# Side-chain changes in a minibinder modeled against Imm6

The target is the Bacillales immunity protein Imm6, or possibly one domain of it: MSNINKLSSDTQVVFLLILSSKIIDIISTSDGYQEAKEALEVCWKWVENKNVSGDSIYEYLDNGDETGLLIQMQYEKDEQKVNVWNCVIDAIAFTNWKAYQNDGEKYLPAPIEAVDEDLINHFITSFNLVDSSDALIIERVENYLLTNFPSSNSSLIVKSEIMKAIFE

The starting design is a 73-residue minibinder: SAIKAFRELHDSFKEYAKENGMDFELSKKQMKEAEEIIEKEGLKTEQELHRLFRMFLSLEEMQLFMGYLRDNN

Structure prediction before any mutation:
Amino acid sequence: MSNINKLSSDTQVVFLLILSSKIIDIISTSDGYQEAKEALEVCWKWVENKNVSGDSIYEYLDNGDETGLLIQMQYEKDEQKVNVWNCVIDAIAFTNWKAYQNDGEKYLPAPIEAVDEDLINHFITSFNLVDSSDALIIERVENYLLTNFPSSNSSLIVKSEIMKAIFE
Amino acid sequence: SAIKAFRELHDSFKEYAKENGMDFELSKKQMKEAEEIIEKEGLKTEQELHRLFRMFLSLEEMQLFMGYLRDNN
Repeated sequence: MSNINKLSSDTQVVFLLILSSKIIDIISTSDGYQEAKEALEVCWKWVENKNVSGDSIYEYLDNGDETGLLIQMQYEKDEQKVNVWNCVIDAIAFTNWKAYQNDGEKYLPAPIEAVDEDLINHFITSFNLVDSSDALIIERVENYLLTNFPSSNSSLIVKSEIMKAIFE
Repeated sequence: SAIKAFRELHDSFKEYAKENGMDFELSKKQMKEAEEIIEKEGLKTEQELHRLFRMFLSLEEMQLFMGYLRDNN
């Protein structure tokens, strides 16, 4: 079945970010696209450098003005694009969960506090609804990460190198 | 009052959630905690009450609540 459980926490984040980055441009005409893309870039910065706080990631999902991604996604009317939004939100929320754990925070927003590894399964379900033309992409990404980022190594995570290796 | 507005928000969202297939309700402990926060912090505005309410929601409940805000805006 899935080898996701063999990946480290950071590599599980990378798995979600790789696949989200693949499909996010499908919502390029939607309101909120630029903010969603920026949020993914902030998540990449976090996993690469651990230099972003959990709170700063969360502000993309829900901010004080009720204009964050969680409300913006509700205005999406196209069913295929909804599945893309679900993937992007899951990736951001999972990254946010790991970021709060890394910060050592005992108190986090309830939506993130409730997150667990099952969110990855929810992501995969949504991802498979977006595009089934590359049926092996999930397995290919899993195998790439198991090979190049085994938990016994401290390999450097670099978005551009990873994306090039998988998609070019 | 702010507490009455918060309870009305809760009841309204509970009905919305039921219509959308989710059986949602704050526990008695959560409601008491929310009411204590409202009094201690002097919360008054709709935005403050929405923010407090969101503090008790899972990610799935939060996404549904955002749909509620969209539909009641």

The site combines an acidic target loop with neighboring helical surface. From binder helix 3, Gln47, His50, Arg51 and Arg54 make polar contacts with the loop's Asp62, Gly64 and Glu66. From helix 4, Leu59, Met62 and Met66 cover a patch that includes the target's Leu70, Ile71 and Pro111, while Gln63 and Arg70 hydrogen-bond to the target at Gln74.

All structures and binding effects described here are computed, and none has been tested by experiment. Each mutant of the binder is compared with the template, the best design up to that point.

## 1. Glu60Pro and Gln63Tyr

The Glu60Pro and Gln63Tyr double mutant is predicted to bind more tightly and becomes the template. Gln63 offered only a backbone hydrogen bond to the target's Gln74. Tyr63 instead packs against the target's Met73, Ile89, Asp90 and His122, and hydrogen-bonds to Asp90 and the backbone of Asn86. Position 60 has no lasting contact in either form, and binder Met62 loses its packing on target Pro111. A ring tipped with a hydroxyl plausibly suits this partly polar surface, but neither mutation is tested alone.

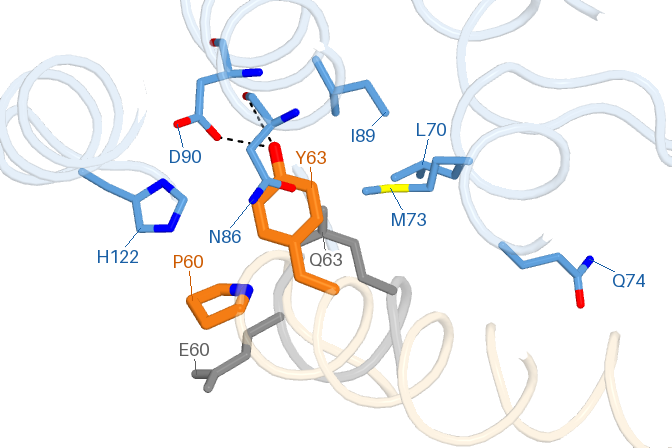
Gln63Tyr and Glu60Pro near target Met73, Ile89, Asp90 and His122, with old side chains in gray, new ones in orange and target residues in blue. Only one of the repeated predictions is pictured each time, with dashes for its possible hydrogen bonds; the discussion ignores those that don't recur across predictions.

## 2. Leu64Ala

Leu64Ala, in helix 4, outperforms the template in silico and is carried forward. Neither residue touches the target consistently, so contacts do not explain the gain. Alanine may simply preserve the helix while removing unneeded hydrophobic bulk.

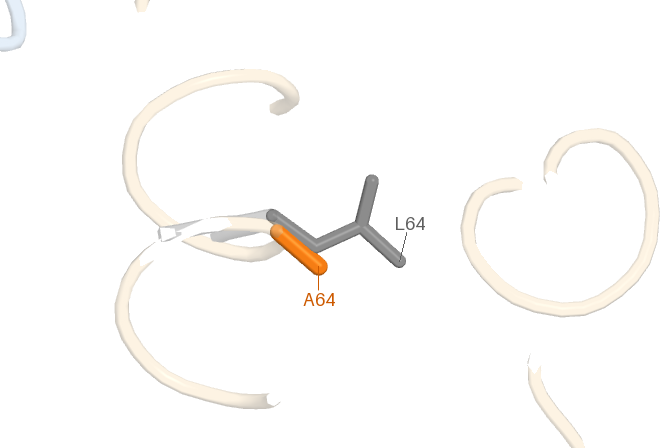
Leu64Ala, with no target residue close enough to be drawn.

## 3. Leu59Val and Tyr63Phe

Together, Leu59Val and Tyr63Phe give a far poorer predicted binder, and both are discarded. The mutant cannot be placed reliably on the target. Valine shortens a side chain that rests on the target's Pro111 and Leu119, while phenylalanine lacks the hydroxyl available for bonding to target Asp90. Either change could be responsible.

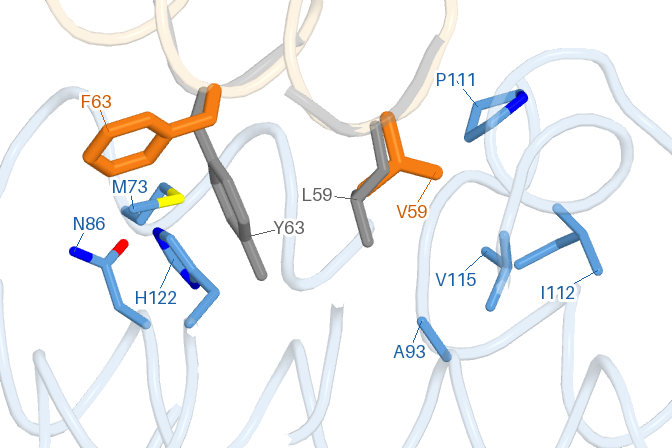
Leu59Val and Tyr63Phe laid onto the template's pose, near target Met73, Asn86, Pro111 and His122.

## 4. Gly67Leu

With Gly67Leu, the design is predicted to bind more tightly, and the mutation is kept. Gly67 made no persistent contact from helix 4, whereas leucine reaches the target's Val82. Binder Arg70 also trades a hydrogen bond to the backbone of target Met73 for a salt bridge with Glu79. The added packing, the new charge pair and leucine's greater helix propensity may all contribute.

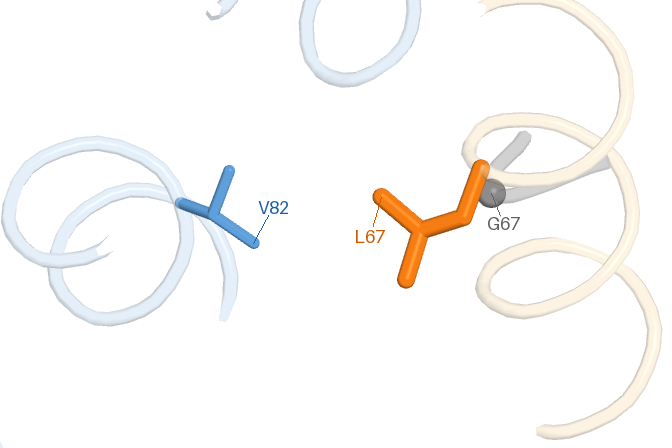
Gly67Leu beside target Val82.

## 5. Glu15Ala

Glu15Ala performs about as well as the template in silico and is not adopted. This helix 1 position has no stable target contact with either side chain, consistent with its charge mattering little to the interface.

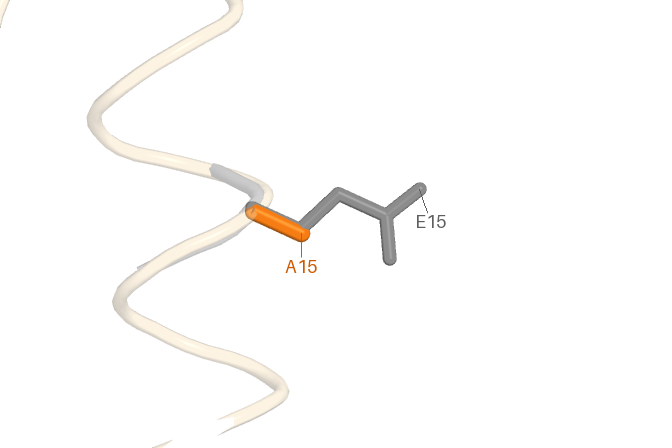
Glu15Ala, with no target residue within drawing range.

## 6. Leu57Ile

Leu57Ile is a better predicted binder and becomes the template. The residue lies in the loop between helices 3 and 4, and both isomers only graze the target's Ala110 and Pro111. Binder Met62, however, regains its packing on Pro111. The benefit may be indirect, with the β-branched side chain shaping the loop that leads into helix 4.

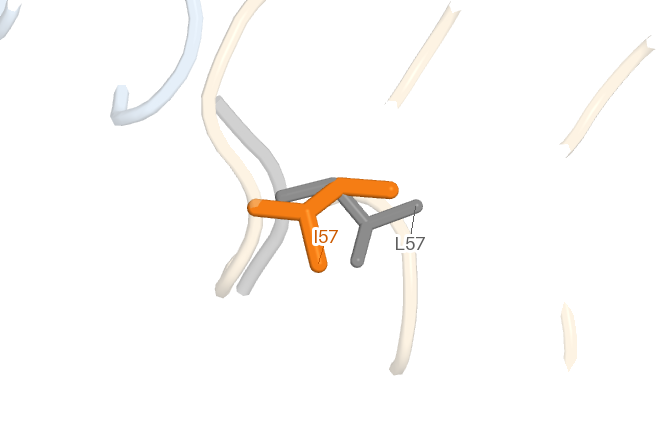
Leu57Ile, shown without target residues because none lies close enough.

## 7. Arg54Tyr and Leu59Glu

Combining Arg54Tyr with Leu59Glu yields a mutant that underperforms badly in silico and is set aside. The binder adopts a different pose. Arg54 had formed salt bridges with the target's Asp62 and Glu66 and packed on Ile71, whereas Tyr54 lies against Ala114. Glu59 leaves target Pro111 and Leu119 for His122. Removing a complementary charge and putting a charge on a nonpolar patch are both plausible causes.

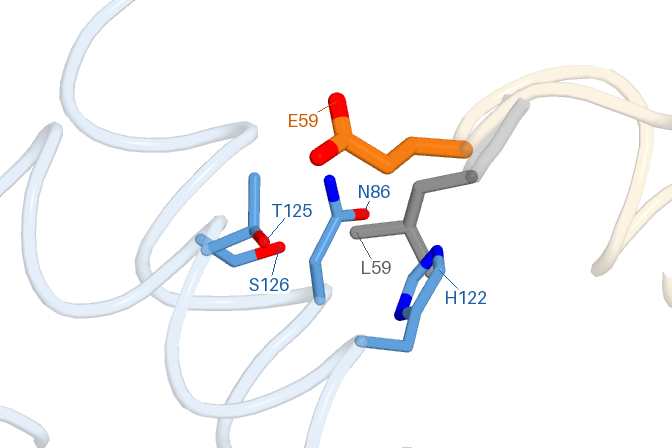
Leu59Glu, with the old binder laid onto the new pose, near target Asn86, His122, Thr125 and Ser126.

## 8. Arg70Lys

Arg70Lys is predicted to bind much more weakly, so arginine stays. Lysine keeps the hydrogen bond to the backbone of target Glu76 but loses the salt bridge with Glu79 and the packing on Gln74. Binder Met66 also comes away from the target's Leu70 and Ile71. Positive charge alone seems insufficient, perhaps because arginine's longer reach and broad guanidinium group engage several partners at once.

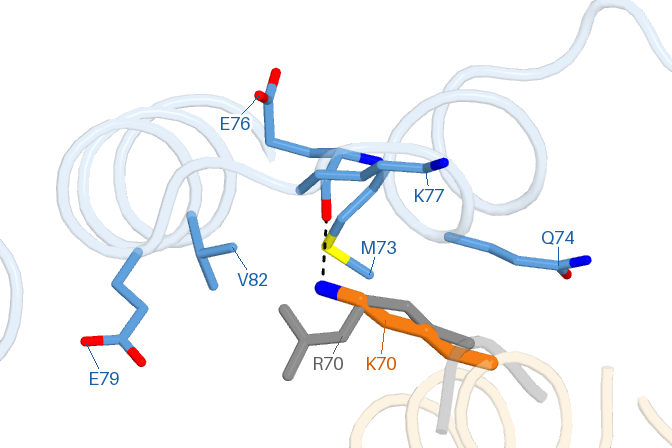
Arg70Lys near target Gln74, Glu76 and Glu79.

## 9. Leu69Met

A poorer predicted binder results from Leu69Met, which is dropped. Both side chains pack from helix 4 against the target's Gln74, but binder Met62 loses contact with target Pro111. The more flexible methionine may seat the helix less well, although the local contacts offer no clear explanation.

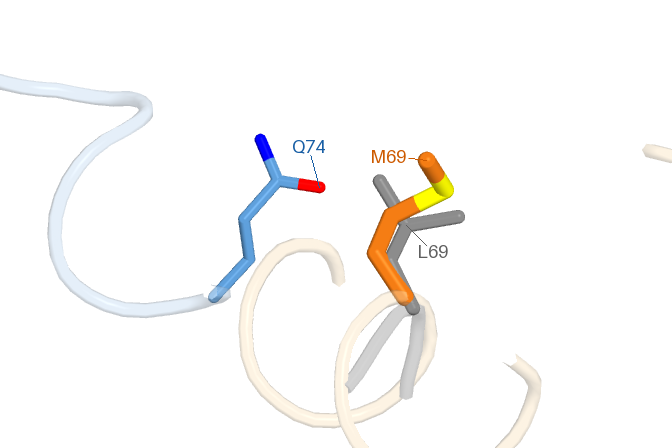
Leu69Met beside target Gln74.

## 10. Leu59Phe and Tyr63Arg

The Leu59Phe and Tyr63Arg mutant falls far below the template in silico and is not retained. No dependable pose emerges. Phenylalanine adds bulk where leucine met the target's Pro111 and Leu119, and arginine replaces the ring that lay against target Met73, Ile89 and His122. This mutant cannot separate the two effects.

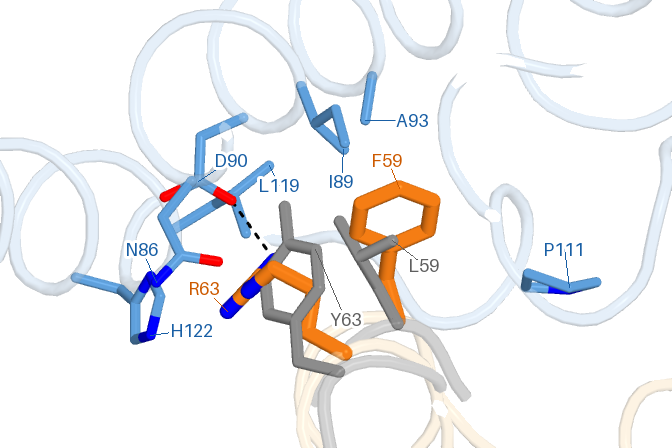
Leu59Phe and Tyr63Arg near target Ile89, Asp90, Pro111, Leu119 and His122.

## 11. Phe56Leu and Leu59Arg

Predicted binding is much weaker with Phe56Leu and Leu59Arg, and the template stands. The binder settles into another pose, in which position 56, in helix 3, loses its marginal contact with target Ala110. Arg59 leaves the target's Pro111, pairs with Asp116 and packs on Leu119 and His122. The new salt bridge apparently does not compensate for the displaced interface, though either mutation could drive the shift.

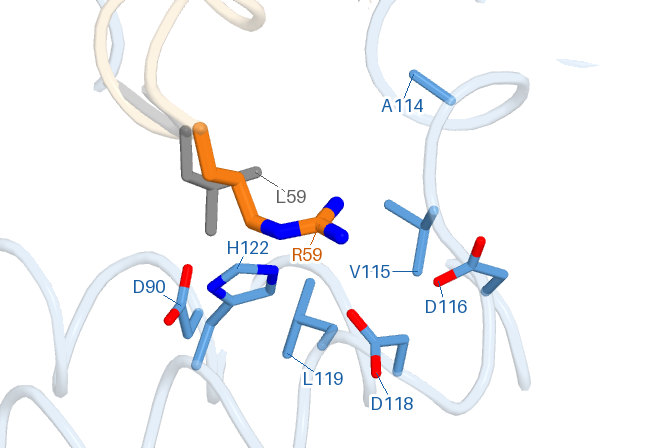
Leu59Arg, with the old binder laid onto the new pose, near target Asp116, Leu119 and His122.

## 12. Arg70Ile

Arg70Ile underperforms by a wide margin in silico and is discarded. Its placement on the target is uncertain. A short hydrocarbon side chain cannot reproduce arginine's polar interactions around the target's Glu76 and Glu79. Together with the lysine result, this suggests that position 70 needs both charge and the right geometry.

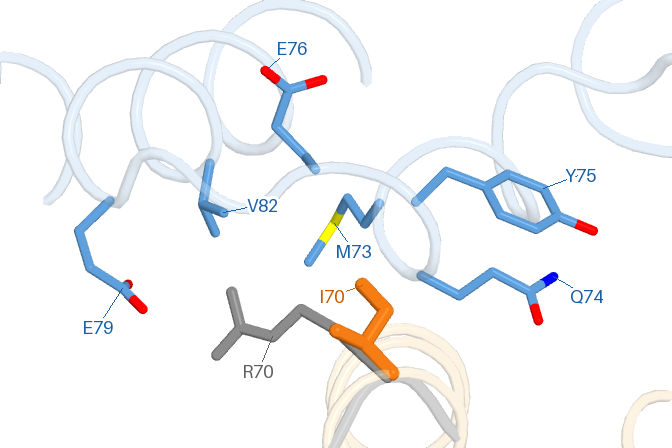
Arg70Ile laid onto the template's pose, near target Gln74, Glu76 and Glu79.

## 13. Ile57Met

Ile57Met is a far poorer predicted binder, and isoleucine is retained. Methionine likewise only brushes the target's Ala110 and Pro111, and binder Leu67 even recovers a contact with target Val82 that had lapsed in the template. These contacts do not account for the loss. Since isoleucine surpasses both leucine and methionine, the loop may favor β-branching.

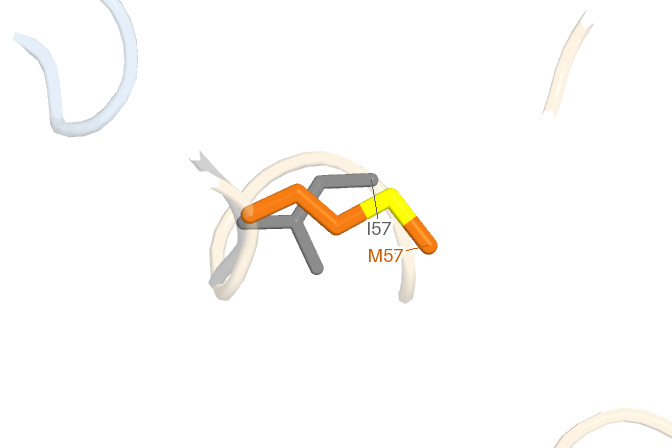
Ile57Met, with no target residue near enough to appear.

## 14. Met55Tyr

The Met55Tyr mutant is predicted to bind more weakly and is not kept. In helix 3, tyrosine makes only the same glancing contact with target Ala110 as methionine, while binder Met62 slips off target Pro111. The larger ring may disturb nearby packing without adding any of its own.

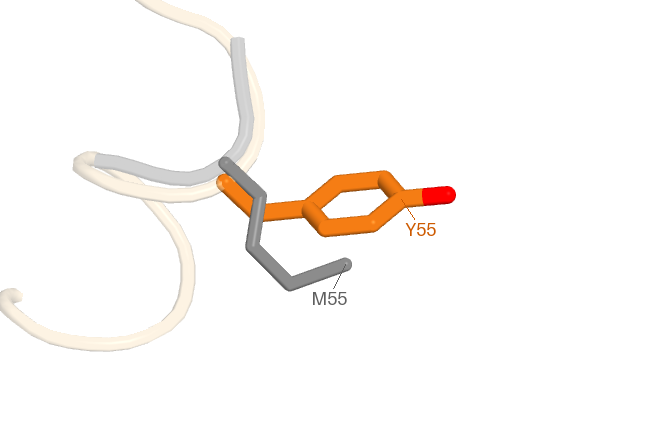
Met55Tyr, with no target residue close enough to show.

## 15. Arg51Gln and Tyr63Arg

Arg51Gln paired with Tyr63Arg strongly underperforms in silico, leaving the template unchanged. Gln51 keeps the hydrogen bond to the backbone of target Gly64 and adds one to Glu66, but no longer packs on Gly64. Arg63 forms a salt bridge with the target's Asp90, hydrogen-bonds to Asn86 and still touches His122, yet abandons Met73 and Ile89. Binder Met62 also loses target Pro111. The new polar contacts seem not to replace the lost packing, although neither mutation is isolated.

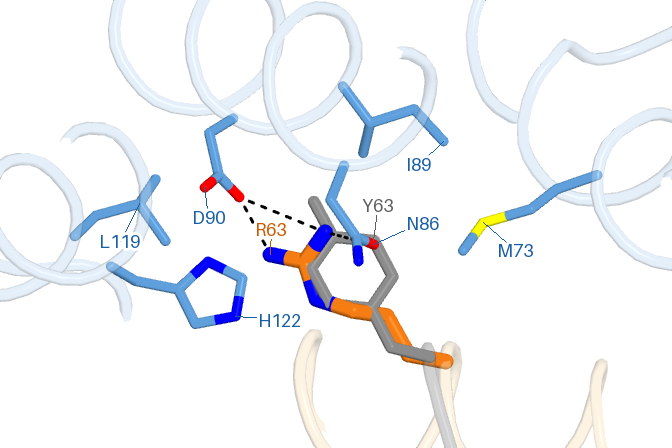
Tyr63Arg near target Met73, Asn86, Ile89, Asp90 and His122.

## 16. Leu59Tyr

On its own, Leu59Tyr is predicted to bind far more weakly and is discarded. The modeling finds no convincing arrangement for the complex. Tyrosine's rigid ring and polar tip probably fit poorly where leucine rests on the target's Pro111 and Leu119.

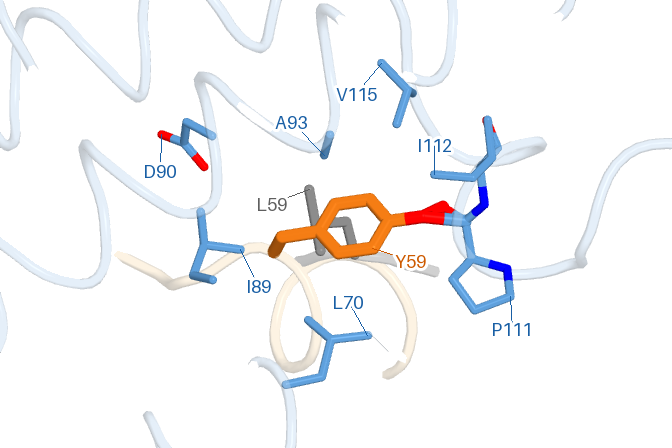
Leu59Tyr near target Leu70, Ile89, Ala93 and Pro111.

## 17. Leu59Phe

Leu59Phe alone also gives a much poorer predicted binder and is not adopted. The ring keeps target Pro111, leaves Leu119 and reaches Leu61, Ile89, Ala93, Ile112 and Val115. Other contacts form, including a salt bridge between binder Arg51 and target Glu66, but Arg51 and Arg54 lose their packing on the target's Gly64 and Ile71, respectively. Wider contact need not mean a better fit, and the bulkier residue may push helix 3 out of its preferred position.

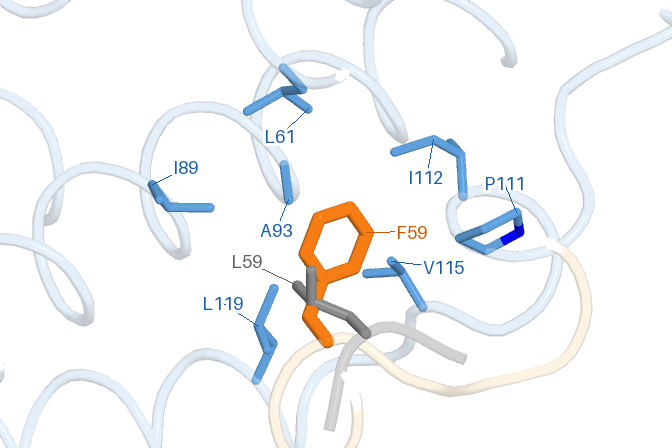
Leu59Phe among target Leu61, Ile89, Ala93, Pro111, Ile112, Val115 and Leu119.

## The resulting design and what the target favors

The best design is mutant 6, which carries Leu57Ile, Glu60Pro, Gln63Tyr, Leu64Ala and Gly67Leu. It has a confidently modeled interface and is predicted to bind much more tightly than the starting design.

Its sequence is: SAIKAFRELHDSFKEYAKENGMDFELSKKQMKEAEEIIEKEGLKTEQELHRLFRMFISLPEMYAFMLYLRDNN

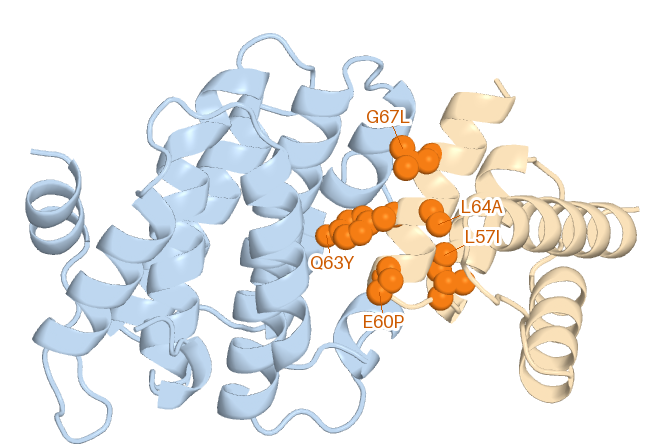
The final complex, with the target in pale blue, the binder in pale orange and side chains that differ from the start as orange spheres.

The predictions favor a hydrophobic face on binder helix 4, flanked by arginines. Leu59 covers the target's Pro111 and Leu119, and every mutant replacing it fares much worse, although only the aromatic replacements are tested alone. Tyr63 combines packing on target Met73, Ile89 and His122 with hydrogen bonding to Asp90. Met62 and Met66, never mutated, cover the patch around target Leu70. Leucine is preferred to glycine at position 67, where it finally rests on target Met73, and to methionine at position 69, against target Gln74.

At one flank, Arg70 pairs with the target's Glu79, and neither lysine nor isoleucine substitutes for it. At the other, Arg54 and Arg51 engage the acidic loop at target Asp62, Gly64 and Glu66, though their individual importance is not isolated. With little or no direct contact, isoleucine at 57 and alanine at 64 are also favored. The models argue against aromatic bulk at 55 or 59, methionine at 57, and giving up established packing for new salt bridges at 59 or 63.